Side-chain changes in a minibinder against TsaB

The target is TsaB from Paenibacillus, a protein involved in making the threonylcarbamoyladenosine modification of tRNA. The site is a mostly helical surface where nonpolar side chains lie among polar and charged ones.

Target sequence: MEHTVETGKILAMDTSTKTLACAIVEKGQVIQASHSAAERNHALKLIPIVQELLALENIASKDLDGIAVGIGPGSYTGVRVGVTAAKTLAWTLDKPVAAVSSLYALALTGAAQAESVIQDLPEHAKLIVYPMMDARRGQVYTGSFAGGREKLLRLIRHQDELAALEEGLIRQREDEIILFEKIVMQAADQLQAESDVHILFAGETSPQQEAIEAIQAAHADRVHLMPCEIHAGWIGRAGELLLRQGKTTPAHQLEPNYAQLTEAETKLKAREQAASEPS

Starting binder, 67 residues: MKKTYEEFEEAFGGDDKEEKYFFLLFQGPRYPYEELAEYFTSPEDLEVLDKAIEFINKNPDFKKLFR

Folding the sequences together gives this model.
Amino acid sequence: MEHTVETGKILAMDTSTKTLACAIVEKGQVIQASHSAAERNHALKLIPIVQELLALENIASKDLDGIAVGIGPGSYTGVRVGVTAAKTLAWTLDKPVAAVSSLYALALTGAAQAESVIQDLPEHAKLIVYPMMDARRGQVYTGSFAGGREKLLRLIRHQDELAALEEGLIRQREDEIILFEKIVMQAADQLQAESDVHILFAGETSPQQEAIEAIQAAHADRVHLMPCEIHAGWIGRAGELLLRQGKTTPAHQLEPNYAQLTEAETKLKAREQAASEPS
Amino acid sequence: MKKTYEEFEEAFGGDDKEEKYFFLLFQGPRYPYEELAEYFTSPEDLEVLDKAIEFINKNPDFKKLFR
Repeated sequence: MEHTVETGKILAMDTSTKTLACAIVEKGQVIQASHSAAERNHALKLIPIVQELLALENIASKDLDGIAVGIGPGSYTGVRVGVTAAKTLAWTLDKPVAAVSSLYALALTGAAQAESVIQDLPEHAKLIVYPMMDARRGQVYTGSFAGGREKLLRLIRHQDELAALEEGLIRQREDEIILFEKIVMQAADQLQAESDVHILFAGETSPQQEAIEAIQAAHADRVHLMPCEIHAGWIGRAGELLLRQGKTTPAHQLEPNYAQLTEAETKLKAREQAASEPS
Repeated sequence: MKKTYEEFEEAFGGDDKEEKYFFLLFQGPRYPYEELAEYFTSPEDLEVLDKAIEFINKNPDFKKLFR
């Protein structure tokens, strides 16, 4: 029961980037999806898109079995719009909500577009995926995920097999904001330490193109690049898996992952706690 | 089922315009305007209410999805 709860239709959304990504997913299958430019208007565009997707499939909101949402990191105002809509909707409907790392979904998107790279990997190679969102001033939001050839191929070729998500890409580092030059140094160290390591930089790669090309030149055919935008199908599939496992968030407690603000929140809590101590 | 504004305020805090906006989109059609006007009194709150009404007027089929 704990690991095999059946789910129905899941509404998935991610507003962490310039792309408004929405999908309806059922049993790992993308039933309907919409990916469009937010144009600085995430809040104005999100709900009409959701309405259109539900209408196209003749689905009433009460017929949804859960909500999946990208919690960031990414655009501060953008992430907040999606999370706020998702938690309010889930609360309104008395339905579960699943919190999905937007960087994890970006890593999955990039890997799924990199089938030829993965197919050509040596049998025992490890692919390390660095999903990337531009965070300005030479910084990126990123994390790292690793997978072996066979489990990655299963994941990207059989996308409706939700069990493959647990084994396909395994998180190596927590989501963070960091200078990309430090990620390049880390990737170079990984490549130097293990001949079987390949690197995939996925997502918003253009602001860092020159640095990526430099490490590619230094390491020949072991550094790969996949510019891509989050596909909401991966938010939905990851979310459906969480819902089946009972790994949900109470709707009113759902918060964005601001990455940078986690340290600020910690400092604020310490200051507030010191101020509230009895004298 | 109908969620009250007091339940929303208890759950979410009641200080966030975007949370209020989505509450109004998803629950607002269940309220007479006079009741909403009792809760949305500041100039900022009235702006949120106007925005939600404008959305609903521009999207007449919206209520079918949340009935």

All structures and effects on binding described here are computed predictions, presumably reasonable guesses, and none has been measured. Each variant is made from the working design, the best binder so far, and compared with it.

1. F8Y/F66L changes both ends of the binder. F8 in helix 1 rests on target W91, and F66 in helix 5 on target S61 and L89. The variant is predicted to bind worse. Y8 keeps its contact, but L66 only grazes target S61, and neighboring L65 loses a backbone hydrogen bond. The smaller leucine may loosen this end, though the two changes cannot be separated.

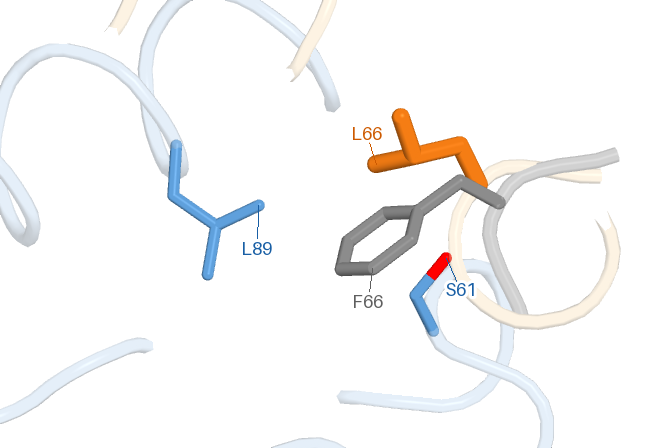
F66L beside target S61 and L89, with the old side chain gray, the new one orange and target residues blue. Here and below, any dashes link polar atoms that lie close in one sampled model; the text counts only contacts that most of the models share.

2. F26Q/F66M replaces two rings. F26 in helix 2 lies against target I47, T88, L89 and T92, while F66 meets target S61 and L89. The pair is computed to be strongly unfavorable. The binder can no longer be placed reliably, so its contacts are unknown. A polar amide plausibly suits the largely nonpolar patch under position 26 poorly, but the methionine may also contribute.

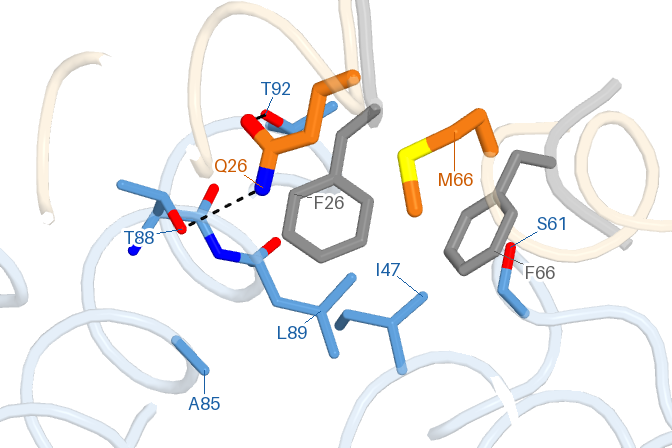
F26Q and F66M with target I47, S61, A85, T88, L89 and T92.

3. F22I/K51E alters F22 in helix 2, which covers target I47, T84, A85 and T88, and K51 in helix 4, which has no lasting target contact. This variant comes out far behind in the prediction. I22 misses target I47, and binder E18 loses its salt bridge to target R80, although binder Y21 gains target L44. Isoleucine may be too short here, but an effect of the charge reversal cannot be excluded.

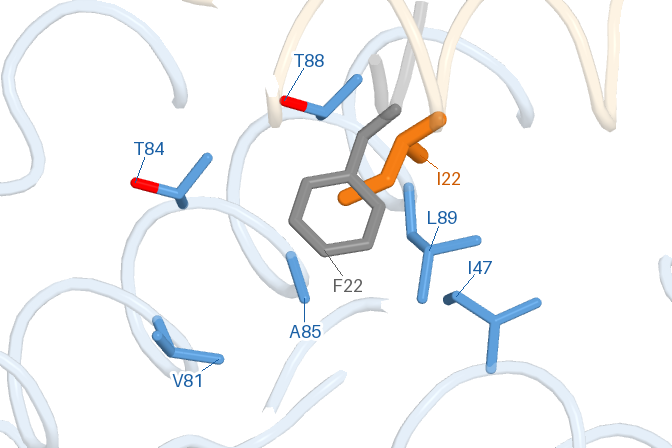
F22I among target I47, T84, A85 and T88.

4. L65T changes a helix 5 residue that touches target Q51 and L54 and hydrogen-bonds through its backbone to target S61. The change is predicted to stabilize the complex and enters the working design. T65 retains the packing and the bond between backbones, while binder F66 gains target I47, V50 and Q51. The smaller side chain may let the adjacent ring settle closer.

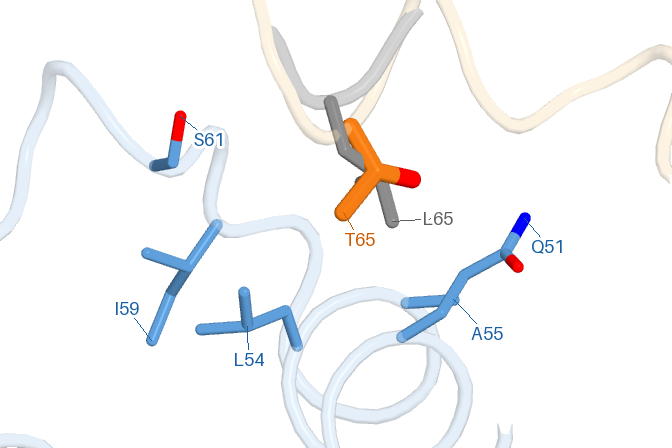
L65T near target Q51, L54 and S61.

5. E19I/F66W involves E19 in helix 2, which touches target T84 and forms a salt bridge with target K87, and F66, now surrounded by target I47, V50, Q51, L54, S61 and L89. Much worse binding is predicted. I19 keeps only target T84, whereas W66 keeps all but target I47. The missing salt bridge is a likely cost, perhaps compounded by the bulkier ring.

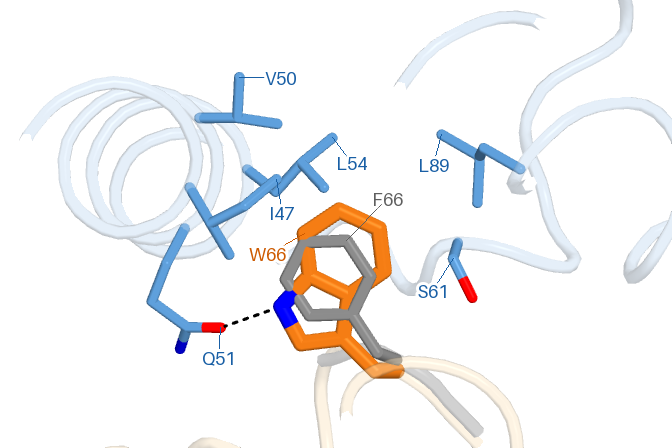
F66W with target I47, V50, Q51, L54, S61 and L89.

6. E19R, on its own, reverses the charge facing target T84 and K87. It is predicted to destabilize the complex greatly. R19 merely brushes target T84 and cannot form a salt bridge with the lysine. Both replacements at position 19 remove that pairing, which suggests that a negative charge matters here.

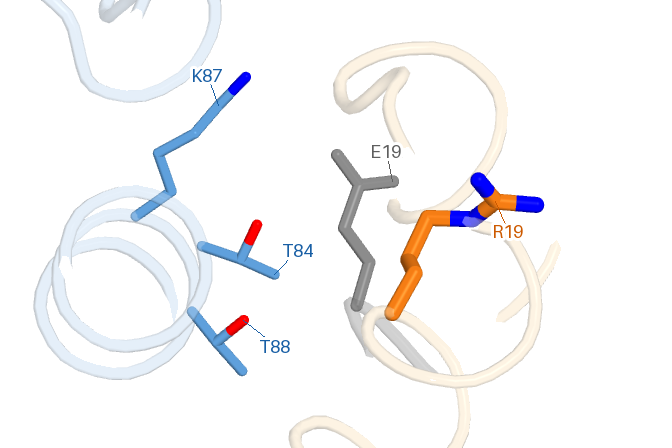
E19R beside target T84, K87 and T88.

7. F23L exchanges a helix 2 ring that leans on target W91 for a smaller aliphatic group. The prediction puts the variant behind. L23 still reaches the tryptophan, but binder E19 loses packing against target K87, and binder F66 against target V50. An aromatic face may seat the helix better than leucine does.

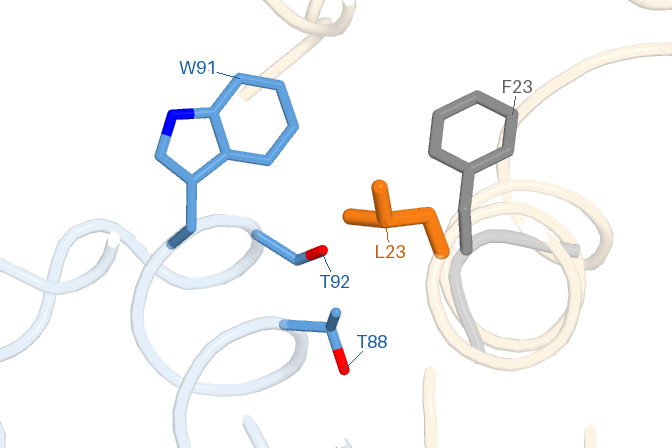
F23L next to target T88, W91 and T92.

8. F22K puts a flexible, charged side chain in place of the ring covering target I47, T84, A85 and T88. The change is computed to be highly unfavorable, and no dependable arrangement of the complex emerges. Burying a charge is probably costly. Together with the isoleucine variant, this suggests that the patch prefers a broad nonpolar ring.

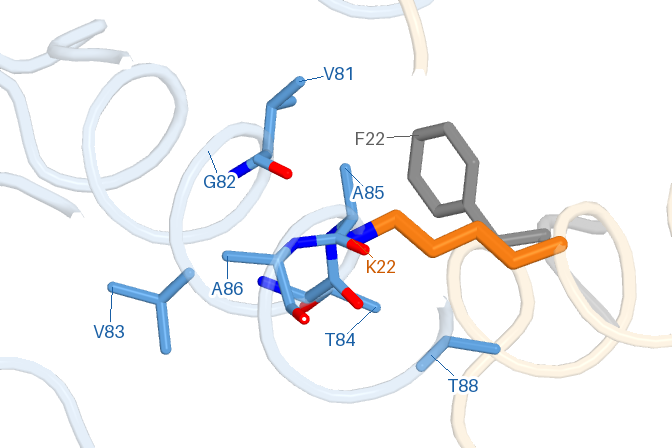
F22K, laid onto the earlier design's pose, with target residues including T84, A85 and T88.

9. F12W/Y21R enlarges F12 in helix 1, which sits among target K87, W91 and H252, and replaces Y21 in helix 2, which only skims target A43. The variant falls far behind in the prediction. Its placement is too uncertain for contacts to explain why. Crowding by tryptophan and the added positive charge are both possible causes.

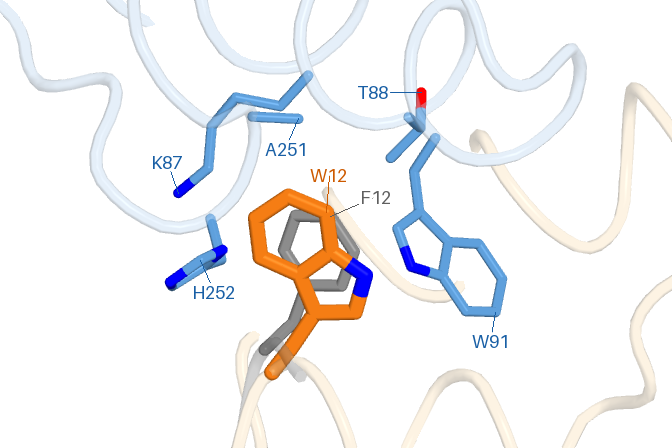
F12W with target K87, T88, W91, A251 and H252.

10. P29L/F62Y changes P29 in helix 2, which makes no consistent target contact, and F62 in helix 5, which touches target Q51. This variant is predicted to bind much better, and both changes join L65T in the working design. Y62 spreads across target I47, P48 and Q51, while L29 still has no regular partner. Binder A11, F12 and E18 gain target H252, T88 and T84 respectively, though binder F66 gives up target L54, S61 and L89. Tyrosine may suit this partly polar edge, and removing proline may relax helix 2, but neither change is tested alone.

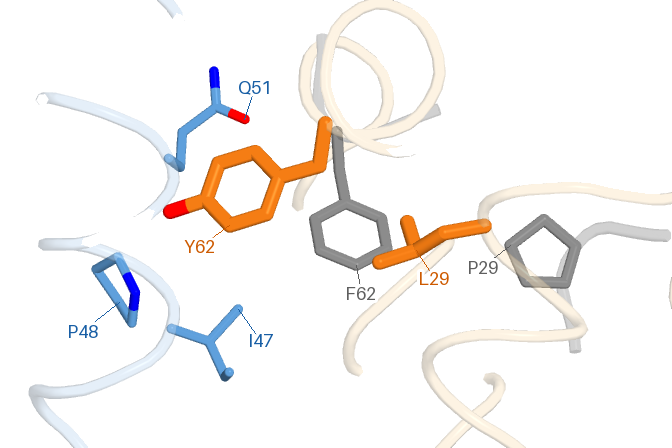
F62Y and P29L with target I47, P48 and Q51.

11. L25Y enlarges a helix 2 residue that lies just within reach of target I47. The computed effect is strongly unfavorable. Y25 does pack against that isoleucine, and other contacts appear, but binder F55 loses target I47, while binder A11 and Q27 lose target H252 and T92 respectively. The ring may win its local contact by shifting the rest of the interface.

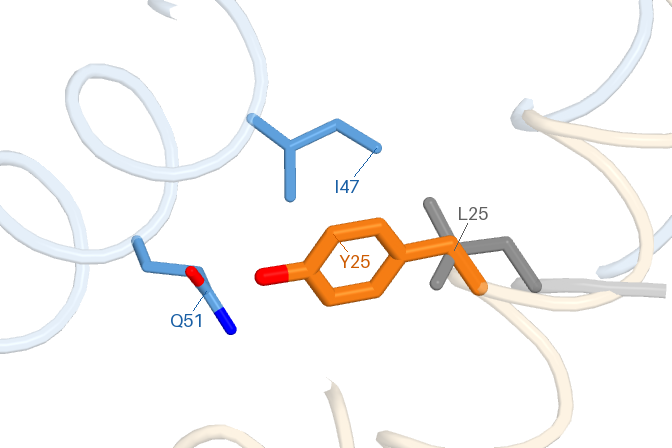
L25Y near target I47 and Q51.

12. K3E reverses a charge in the binder's opening loop, where K3 lies on target W91 and forms a salt bridge with target D94. A large destabilization of the complex is predicted. E3 keeps neither contact, probably because the target aspartate now repels it.

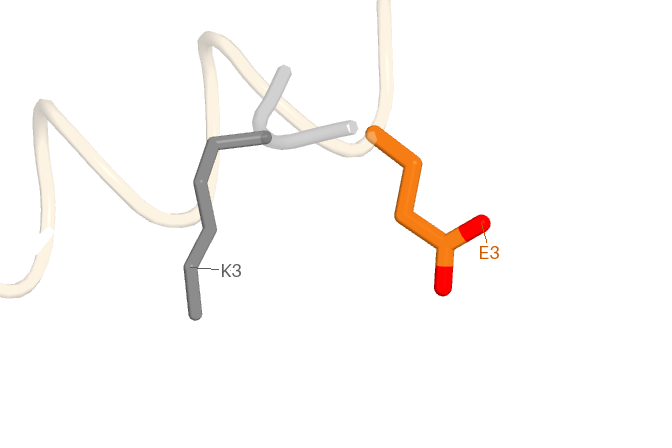
K3E, with the old binder laid onto the new pose and no target residue near enough to draw.

13. F26I/Y62V swaps two rings for branched side chains. F26 currently touches target I47, A85, T88 and L89, and Y62 covers target I47, P48 and Q51. The variant is predicted to bind far worse. I26 meets target T88, L89 and T92, V62 keeps only target Q51, and binder R67 loses its hydrogen bonds to target S61 and K62. Both positions let go of target I47, so shorter reach at either could be responsible.

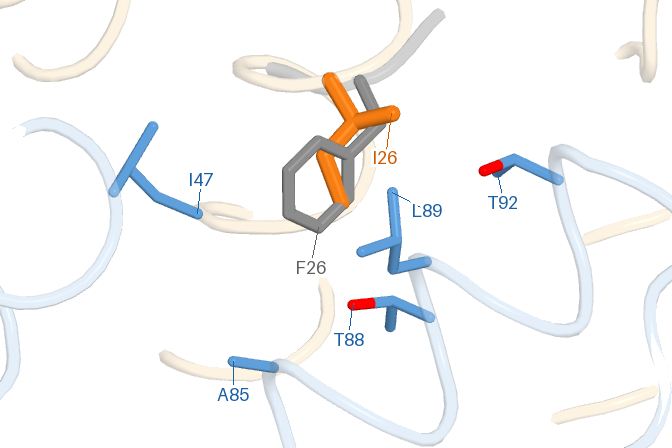
F26I among target I47, A85, T88, L89 and T92.

14. E7I makes a helix 1 residue that rests on target W91 nonpolar. It comes out far behind in the prediction. I7 preserves that contact, but binder K3 loses both target W91 and its salt bridge to target D94, and binder F12 loses target T88. The glutamate may help hold K3 in position, which isoleucine could not do through charge.

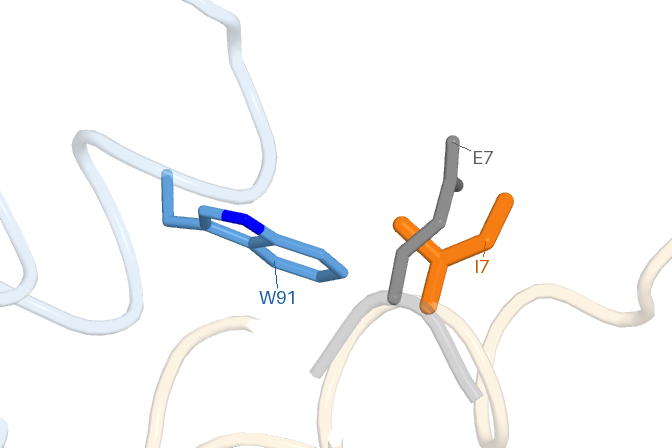
E7I beside target W91.

The best design overall is variant 10, carrying P29L/F62Y/L65T. It is predicted to bind much better than the starting binder, and its interface is modelled with confidence.

Final sequence: MKKTYEEFEEAFGGDDKEEKYFFLLFQGLRYPYEELAEYFTSPEDLEVLDKAIEFINKNPDYKKTFR

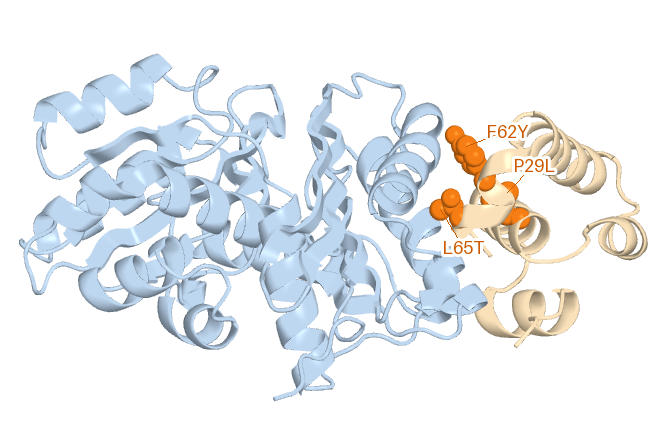
The final complex, with the target pale blue, the binder pale orange and the side chains that differ from the start as orange spheres.

For this target, the predictions favor an aromatic core: phenylalanines at binder positions 22 and 26 over target I47, A85 and T88, with binder F8, F12 and F23 around target W91. Single changes support F22 and F23, while the evidence for the other rings comes from contacts and paired changes. Around this core, the favored charges complement the target's, with binder K3 facing target D94, binder E19 facing target K87, and binder D16 and E18 facing target R80. Binder E7 is worth keeping, possibly as a support for K3.

Near target Q51, the predictions favor a small threonine at binder position 65, a retained F66, and Y62 in combination with L29. They argue against shrinking the core rings or putting polar groups in their place, reversing the charge at position 3 or 19, and adding a bulky ring at position 25, even when it makes a new contact.